Q: What surface of the target, a bacterial DUF951 domain-containing protein, does this antibody Fv cover?
The target sequence is MPVPFEVGDIVRLKKQHPCGSQEWEVLRIGADFRLKCLGCGHQVMMARKLVEKNTRGIRKQSDE
The starting antibody is VH: EVKLEESGGGLVQPGGSMKLSCVASRFPITDMDINWVRQSPEKGLEWVAQIKPKRDNYATHYAESVKGRFTISRDDSKSSVYLQMNNLRAEDTGIYYCTGTNFINWGQGTLVTVSA VL: DIVMTQAAPSVPVTPGESVSISCRSSKSVRKSKGWNQLYWFLQRPGQSPQLLIYRGSLRHSGVPDRFSGSGSGTAFTLRISRVEAEDVGVYYCMQDLEYPYTFGAGTKLELK

Computed backbone of the complex, before any changes:
């Protein structure tokens, strides 16, 4: 029942990035996710389990 | 949180030149897009130029009204972005802001006045 | 260039009321199979613009939930419920789908 992650999703992580943002855009999905910080553009690779553990909210893009 | 501060504005005659600086503190700009946006009573808010980070090959983009006269550049080691403005015109008068990725962080602005 | 039109130059409001501010674009600002590339800013008197809404409907961190954005494609609305005195200022929409990025002319929110 958790909604699956999709490329383009905005995830809010538990901890704030040092730039001040908690929100990240999902650029790639797989065993590792590529995430881009909305505040500063920094990109990280994060293991799927860590993303699942630390995500506190997901904003989904509309299909319309 | 990233703090942006503009400087370098002032009074200049038409045809003159001026260089604006945008200095970031509290967090590096290495991965950030940086844009210049200007504001005047007559034209409101107007996007001027953008420089992308190293990941995007430092690509630059300009509004047509400034293309060929303005040059945006960056020095990530100094946490700085610059706007070189040449052949200034009265219509370039306004408050110039630098703003970061997704237009989240804005500086306080620096006033540029181009007056005969 | 994409023209952003805010038809109302000002909107008077009584504190505690709800208001809506409209923005139209001359072509769709939605990426193919993606987000609307639309922003809302508030500029309070004497201050720099501050981001309220991005991607048409997503509130920026720290923005009160009485601000909400809606719409898609070419027509967007910023709704402010229970307007407070600190909400006074000029509201701008902007698109970053295509260069040059373009702003609406602004809508001034004024207390009656």
């Amino acid at each position: 029942m958790p909604v699956p992650f999709e490329v383009g999703d905005i995830v809010r992580l538990k901890k704030q990035h040092p730039c001040g943002s908690q929100e990240w855009e999902v650029l790639r999905i797989g065993a590792d996710f590529r995430l881009k910080c909305l505040g500063c553009g920094h990109q990280v690779m994060m293991a799927r389990k860590l993303v699942e553990k630390n995500t506190r909210g997901i904003r989904k893009q509309s299909d319309e | 949180e990233v703090k942006l501060e503009e400087s370098g504005g002032g009074l200049v005659q038409p045809g003159g030149s001026m260089k604006l600086s945008c200095v970031a503190s509290r967090f590096p700009i290495t991965d950030m897009d940086i844009n210049w946006v200007r504001q005047s009573p007559e034209k409101g808010l107007e996007w001027v130029a953008q420089i992308k980070p190293k990941r995007d090959n430092y690509a630059t983009h300009y509004a047509e009204s400034v293309k060929g006269r303005f040059t945006i550049s960056r020095d990530d080691s100094k946490s700085s972005v610059y706007l070189q403005m040449n052949n200034l015109r009265a219509e370039d008068t306004g408050i110039y802001y630098c703003t970061g990725t997704n237009f989240i962080n804005w500086g306080q602005g620096t006033l540029v006045t181009v007056s005969a | 260039d994409i023209v952003m039109t805010q038809a109302a130059p000002s909107v008077p409001v009584t504190p505690g009321e709800s208001v809506s501010i409209s923005c139209r674009s001359s072509k769709s600002v939605r990426k193919s199979k993606g987000w609307n590339q639309l922003y809302w800013f508030l500029q309070r008197p004497g201050q720099s613009p501050q981001l309220l809404i991005y991607r048409g409907s997503l509130r920026h961190s720290g923005v009160p939930d009485r601000f909400s954005g809606s719409g898609s494609g070419t027509a967007f609305t910023l709704r402010i419920s229970r307007v407070e005195a600190e909400d006074v200022g000029v509201y701008y929409c902007m698109q970053d789908l295509e260069y040059p990025y373009t702003f609406g002319a602004g809508t001034k929110l004024e207390l009656k």

A: The heavy chain covers two cysteine-bearing loops, around C19 and C40, while the light chain lies across strand residues such as I10 and R59. Numbering is sequential along each chain, and residues without a heavy-chain or light-chain label are the target's. All structures and outcomes here are computed predictions of the interface, not measurements.

Q: Heavy-chain F27 rests on H17, P18, C19 and C40, and light-chain L58 on R59. What is the net effect of heavy-chain F27L with light-chain L58I?

A: A net loss in predicted binding. The isoleucine still meets R59, but the leucine reaches only P18 and C19, and heavy-chain M32 loses its backbone hydrogen bond to C40. A ring may be needed to span both loops.

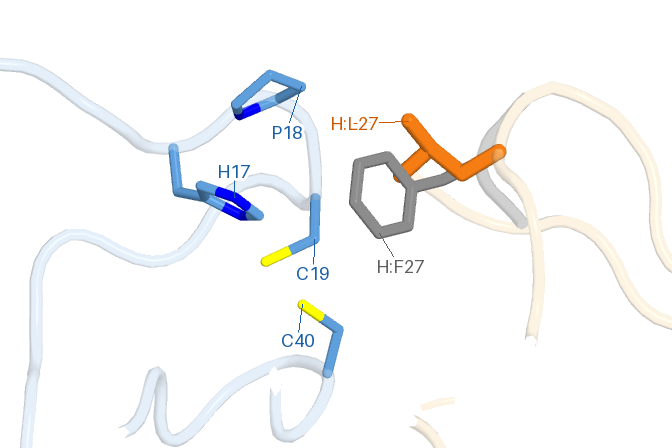
Heavy-chain F27L beside H17, P18, C19 and C40, with the old side chain gray, the new orange and target residues blue. These views use one predicted model apiece and draw its polar contacts as dashes; the description keeps to bonds found in a majority of the models.

Q: Heavy-chain D31 lies against G41 and hydrogen-bonds to H42. Light-chain W35 bonds to the G8 backbone and covers R59, K60 and Q61. Say whether heavy-chain D31S with light-chain W35D raises binding.

A: It doesn't; predicted binding falls. Serine misses the H42 bond, and the new aspartate makes only a bond to the S62 backbone. Losing the broad indole surface probably contributes.

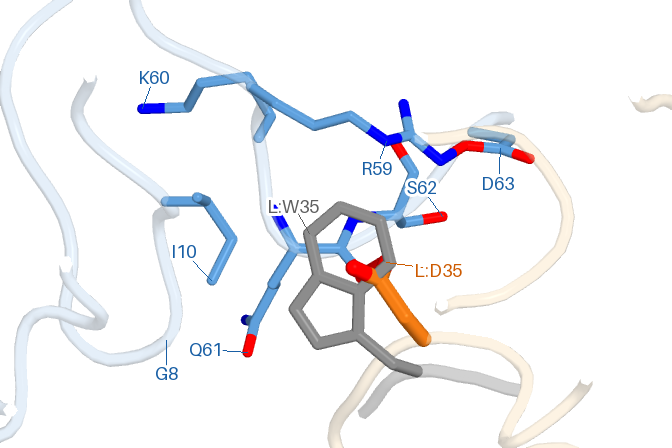
Light-chain W35D near G8, R59, K60, Q61 and S62.

Q: Heavy-chain N102 bonds to the L38 backbone, light-chain Y54 bonds to E23 and touches L38, and light-chain L58 meets R59. I claim heavy-chain N102W with light-chain Y54K and L58T binds better. Agree or disagree?

A: Disagree; it is predicted to bind far worse. The antibody has no reliable placement, so there are no new contacts to interpret. Tryptophan may be too bulky for the asparagine's site.

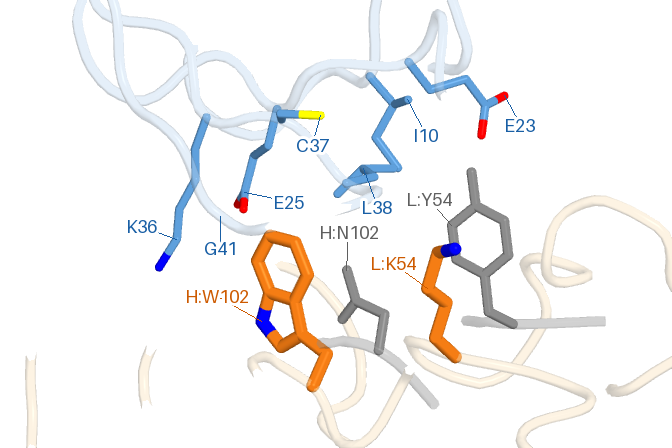
Heavy-chain N102W and light-chain Y54K near E23, E25 and L38.

Q: Heavy-chain D31 bonds to H42, and heavy-chain M32 contacts C40 through packing and a backbone bond. Can you tell me whether heavy-chain D31E with M32F improves or worsens binding?

A: Neither; it looks neutral in the prediction, and the template stays. Glutamate keeps the H42 bond and phenylalanine sits on C40, though the G41 contact and backbone bond go. Similar chemistry seems to suffice.

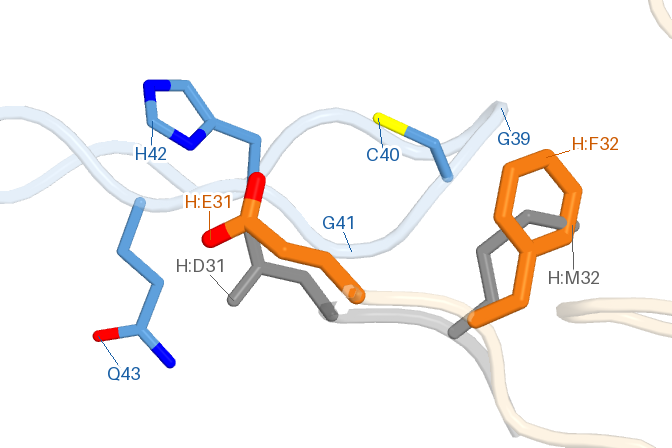
Heavy-chain D31E and M32F beside C40, G41 and H42.

Q: Heavy-chain F27 spans the cysteine loops, heavy-chain N102 bonds to L38, and light-chain L58 touches R59. Weaker or stronger with heavy-chain F27G and N102Q plus light-chain L58V?

A: Much weaker, as modelled, with no trustworthy binding arrangement. Glycine removes the ring entirely and glutamine lengthens the amide's reach; either could unseat the heavy chain.

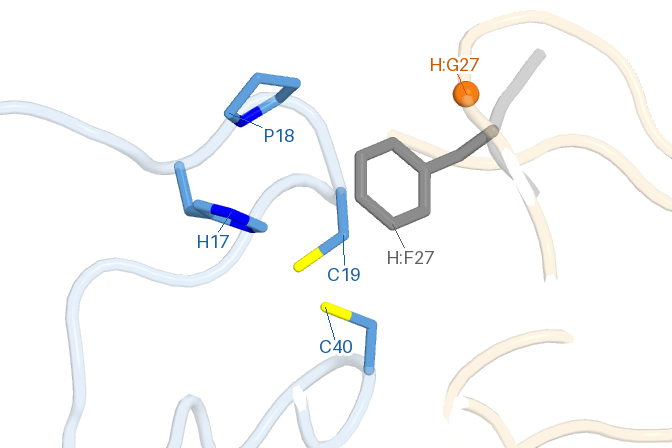
Heavy-chain F27G near H17, P18, C19 and C40.

Q: Light-chain R30 bonds to the S62 and E64 backbones, light-chain R55 touches I10 and salt-bridges E25, and light-chain L58 meets R59. What is the net effect of light-chain R30Q, R55L and L58A?

A: A net loss in computed binding. Leucine keeps I10 and alanine keeps R59, but the salt bridge disappears and glutamine finds no lasting partner. Shedding polar contacts without adding packing may be the cost.

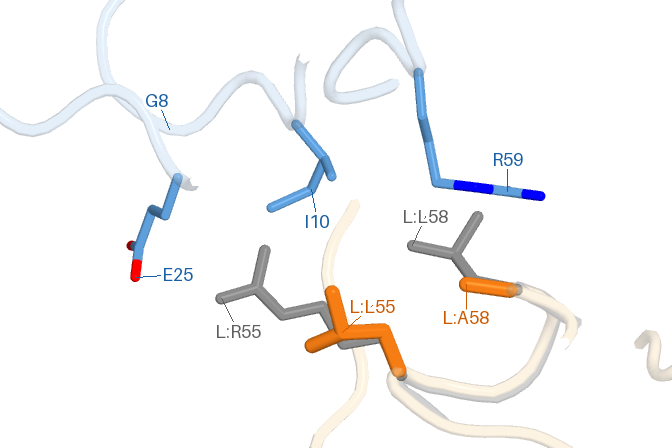
Light-chain R55L and L58A near I10, E25 and R59.

Q: Light-chain N36 has no stable target contact, while light-chain Y54 engages E23 and L38. Say whether light-chain N36H with Y54L raises binding.

A: It does in the prediction, and both replacements enter the template. Histidine makes no stable contact either, and leucine only grazes L38. Light-chain L58 now reaches I10, hinting at a closer fit, but with hydrogen bonds lost to E23 and E64, the contacts don't really explain the gain.

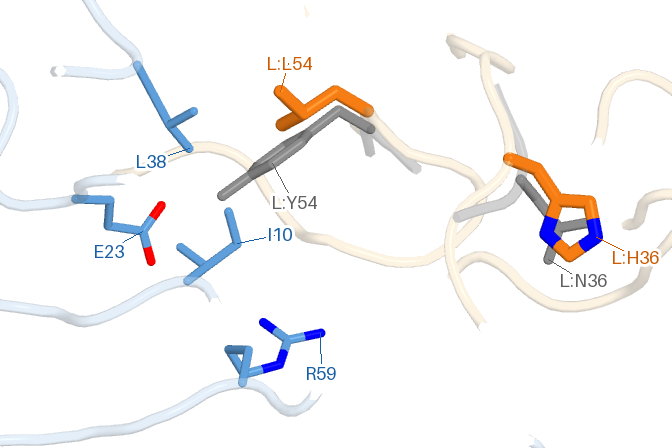
Light-chain Y54L and N36H near I10, E23, L38 and R59.

Q: Heavy-chain T101 lies on G39 and C40, light-chain R30 now just brushes D63, and light-chain H60 has no consistent contact. I claim heavy-chain T101P with light-chain R30K and H60L binds better. Agree or disagree?

A: Agree, it is predicted to bind better, and all three carry forward. Proline keeps both contacts, lysine salt-bridges E64, and leucine brushes E23. Heavy-chain E1 and V2 gain backbone bonds to P18 and C19, and heavy-chain I104 packs against L38. Proline may stiffen CDR-H3 in a useful shape, though the credit can't be divided.

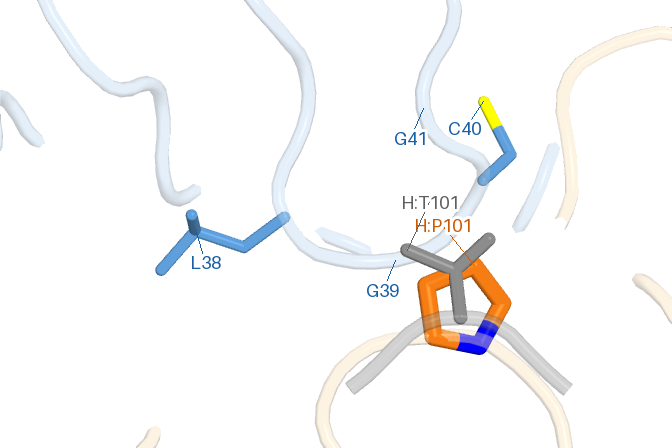
Heavy-chain T101P beside L38, G39, C40 and G41.

Q: Heavy-chain N105 grazes G39. Light-chain W35 bonds to G8 and covers I10 and R59 through Q61. Can you tell me whether heavy-chain N105D with light-chain W35V improves or worsens binding?

A: It worsens predicted binding greatly. Aspartate still grazes G39, but valine keeps only Q61. Although light-chain R55 picks up a bond to G8, that apparently cannot replace the indole's packing.

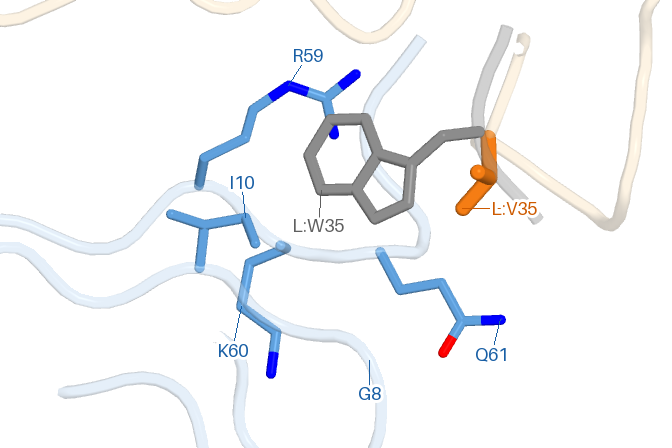
Light-chain W35V near G8, I10, R59, K60 and Q61.

Q: Heavy-chain I104 rests on L38, light-chain H36 skims S62, and light-chain L58 touches I10 and R59. Weaker or stronger with heavy-chain I104V plus light-chain H36N and L58T?

A: Weaker, by prediction. Valine shifts to G39, asparagine loses touch, and light-chain S57 loses a bond to R59. Threonine keeps both partners and other contacts appear, so the cause is unclear; smaller side chains may fit less snugly.

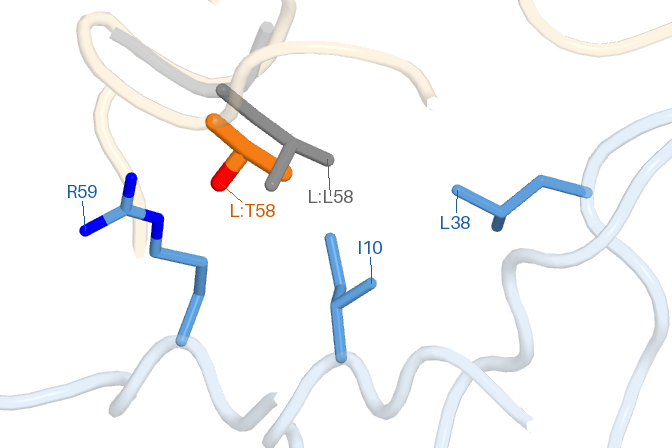
Light-chain L58T near I10, L38 and R59.

Q: Heavy-chain F27 covers H17, P18, C19 and C40, heavy-chain I104 meets L38, and light-chain L60 brushes E23. What is the net effect of heavy-chain F27I and I104L with light-chain L60V?

A: A net loss in modelled binding. Leucine holds L38, but isoleucine misses H17, valine loses contact, and light-chain S61 drops its backbone bond to E23. Hydrophobic character alone seems insufficient without the reach.

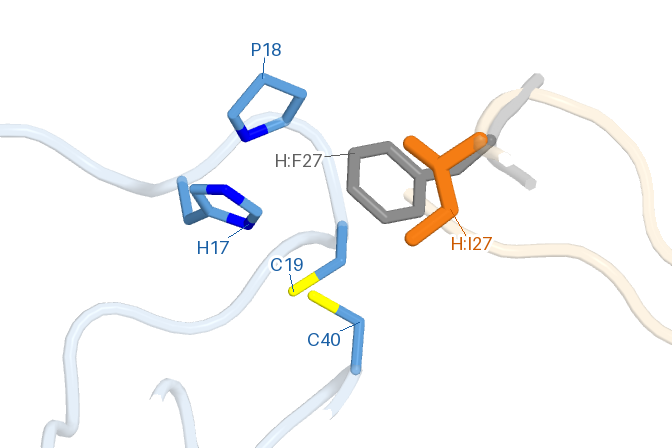
Heavy-chain F27I beside H17, P18, C19 and C40.

Q: Light-chain S32 makes no regular contact, and light-chain R55 salt-bridges E25. Say whether light-chain S32P with R55F raises binding.

A: It does, as computed, and both join the template. Phenylalanine trades the salt bridge for packing on I10. Proline stays clear of the target, yet light-chain W35 adds D9 and E64, and light-chain H36 bonds to E64. Proline may preshape CDR-L1, and the ring may suit I10's nonpolar surface, but neither is isolated.

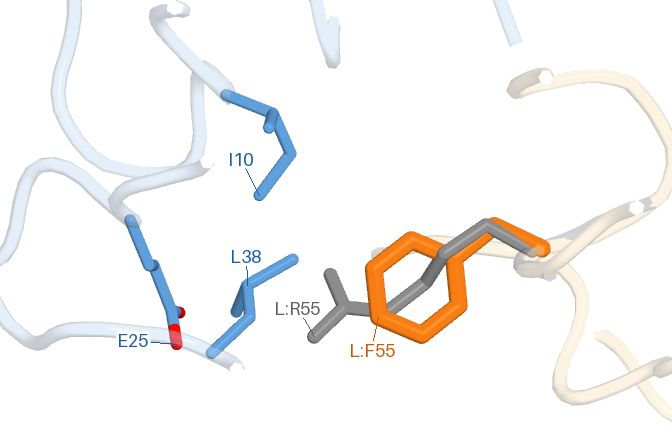
Light-chain R55F near I10, E25 and L38.

Q: Heavy-chain F27 bridges the cysteine loops. Light-chain W35 bonds to G8 and now covers D9, I10, R59 through Q61, and E64. I claim heavy-chain F27N with light-chain W35R binds better. Agree or disagree?

A: Disagree; predicted binding is far worse. Asparagine touches only C19. Arginine keeps G8 and E64 and salt-bridges E25, but abandons the rest. One charge pair probably cannot repay two lost aromatic surfaces.

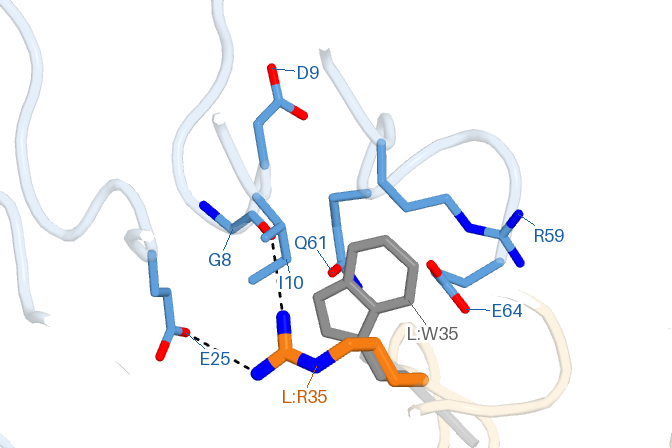
Light-chain W35R near G8, I10, E25, R59 and E64.

Q: Light-chain L58 sits on I10 and R59, while light-chain S61 touches Q22 and bonds to E23 through backbone and side chain. Can you tell me whether light-chain L58F with S61T improves or worsens binding?

A: It worsens it in the prediction. Phenylalanine adds E23 and threonine keeps both bonds, but Q22 is released and light-chain W35 loses D9. The extra bulk may nudge the light chain out of place.

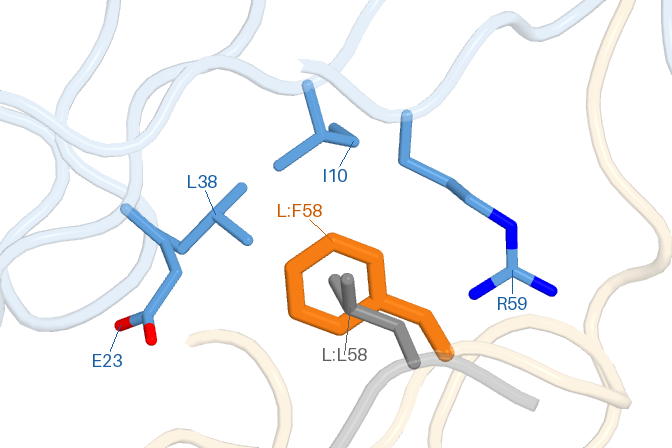
Light-chain L58F near I10, E23, L38 and R59.

Q: Heavy-chain F27 lies over H17 through C19 and C40, light-chain G34 skims Q61 and E64, and light-chain L58 meets I10 and R59. Weaker or stronger with heavy-chain F27V plus light-chain G34Q and L58K?

A: Much weaker, as predicted. Valine misses H17 and glutamine skims only Q61. Lysine salt-bridges E23 but leaves I10, while light-chain S61 loses Q22 and its backbone bond to E23. Heavy-chain R55 also nears the like-charged K36. These losses likely outweigh the bridge.

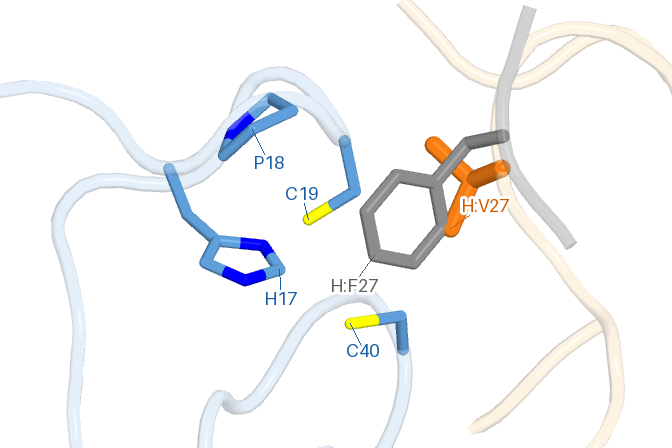
Heavy-chain F27V beside H17, P18, C19 and C40.

Q: Heavy-chain D31 touches G41 and bonds to H42, and light-chain L58 packs against I10 and R59. What is the net effect of heavy-chain D31L with light-chain L58E?

A: A large net loss in predicted binding. Leucine packs but cannot bond to H42. Glutamate salt-bridges R59 yet sits near E23, probably repelling it, and light-chain W35 and H36 both lose E64.

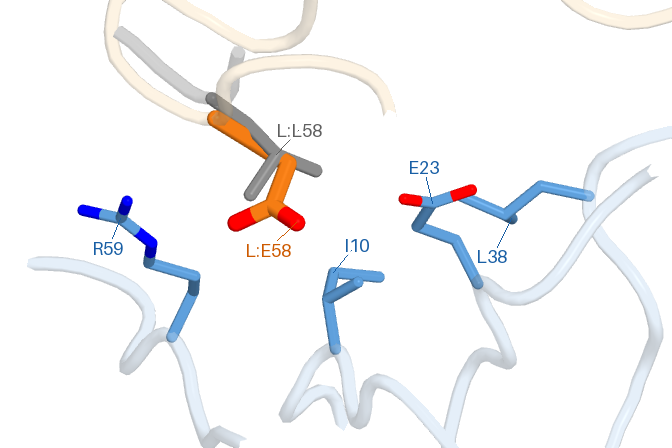
Light-chain L58E near I10, E23, L38 and R59.

Q: Which design comes out best overall?

A: The template carrying heavy-chain T101P and light-chain R30K, S32P, N36H, Y54L, R55F and H60L. It is predicted to bind far better than the start, with a confidently modelled interface.
Its sequence is VH: EVKLEESGGGLVQPGGSMKLSCVASRFPITDMDINWVRQSPEKGLEWVAQIKPKRDNYATHYAESVKGRFTISRDDSKSSVYLQMNNLRAEDTGIYYCTGPNFINWGQGTLVTVSA VL: DIVMTQAAPSVPVTPGESVSISCRSSKSVKKPKGWHQLYWFLQRPGQSPQLLILFGSLRLSGVPDRFSGSGSGTAFTLRISRVEAEDVGVYYCMQDLEYPYTFGAGTKLELK

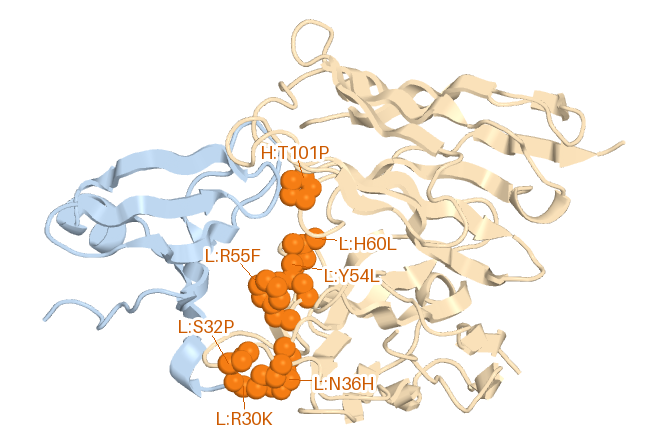
The whole final complex, with the target pale blue, the binder pale orange and side chains that differ from the start as orange spheres.

Q: What does this target want from a binder?

A: The predictions favor two aromatic anchors: heavy-chain F27 across the cysteine loops, and light-chain W35 between G8 and Q61. Around I10 they favor nonpolar packing from light-chain F55 and L58. Polar partners suit specific spots: an acid at heavy-chain 31 for H42, heavy-chain N102 for the L38 backbone, light-chain S61 for E23, and light-chain K30 and H36 near E64. Prolines at heavy-chain 101 and light-chain 32 accompany gains, perhaps by steadying their loops.

They disfavor giving up either anchor, enlarging heavy-chain N102, or replacing light-chain L58, particularly with a charge between E23 and R59. A new salt bridge is no assurance of gain when other contacts go with it. Since every design combines replacements, these preferences for individual positions remain inferences.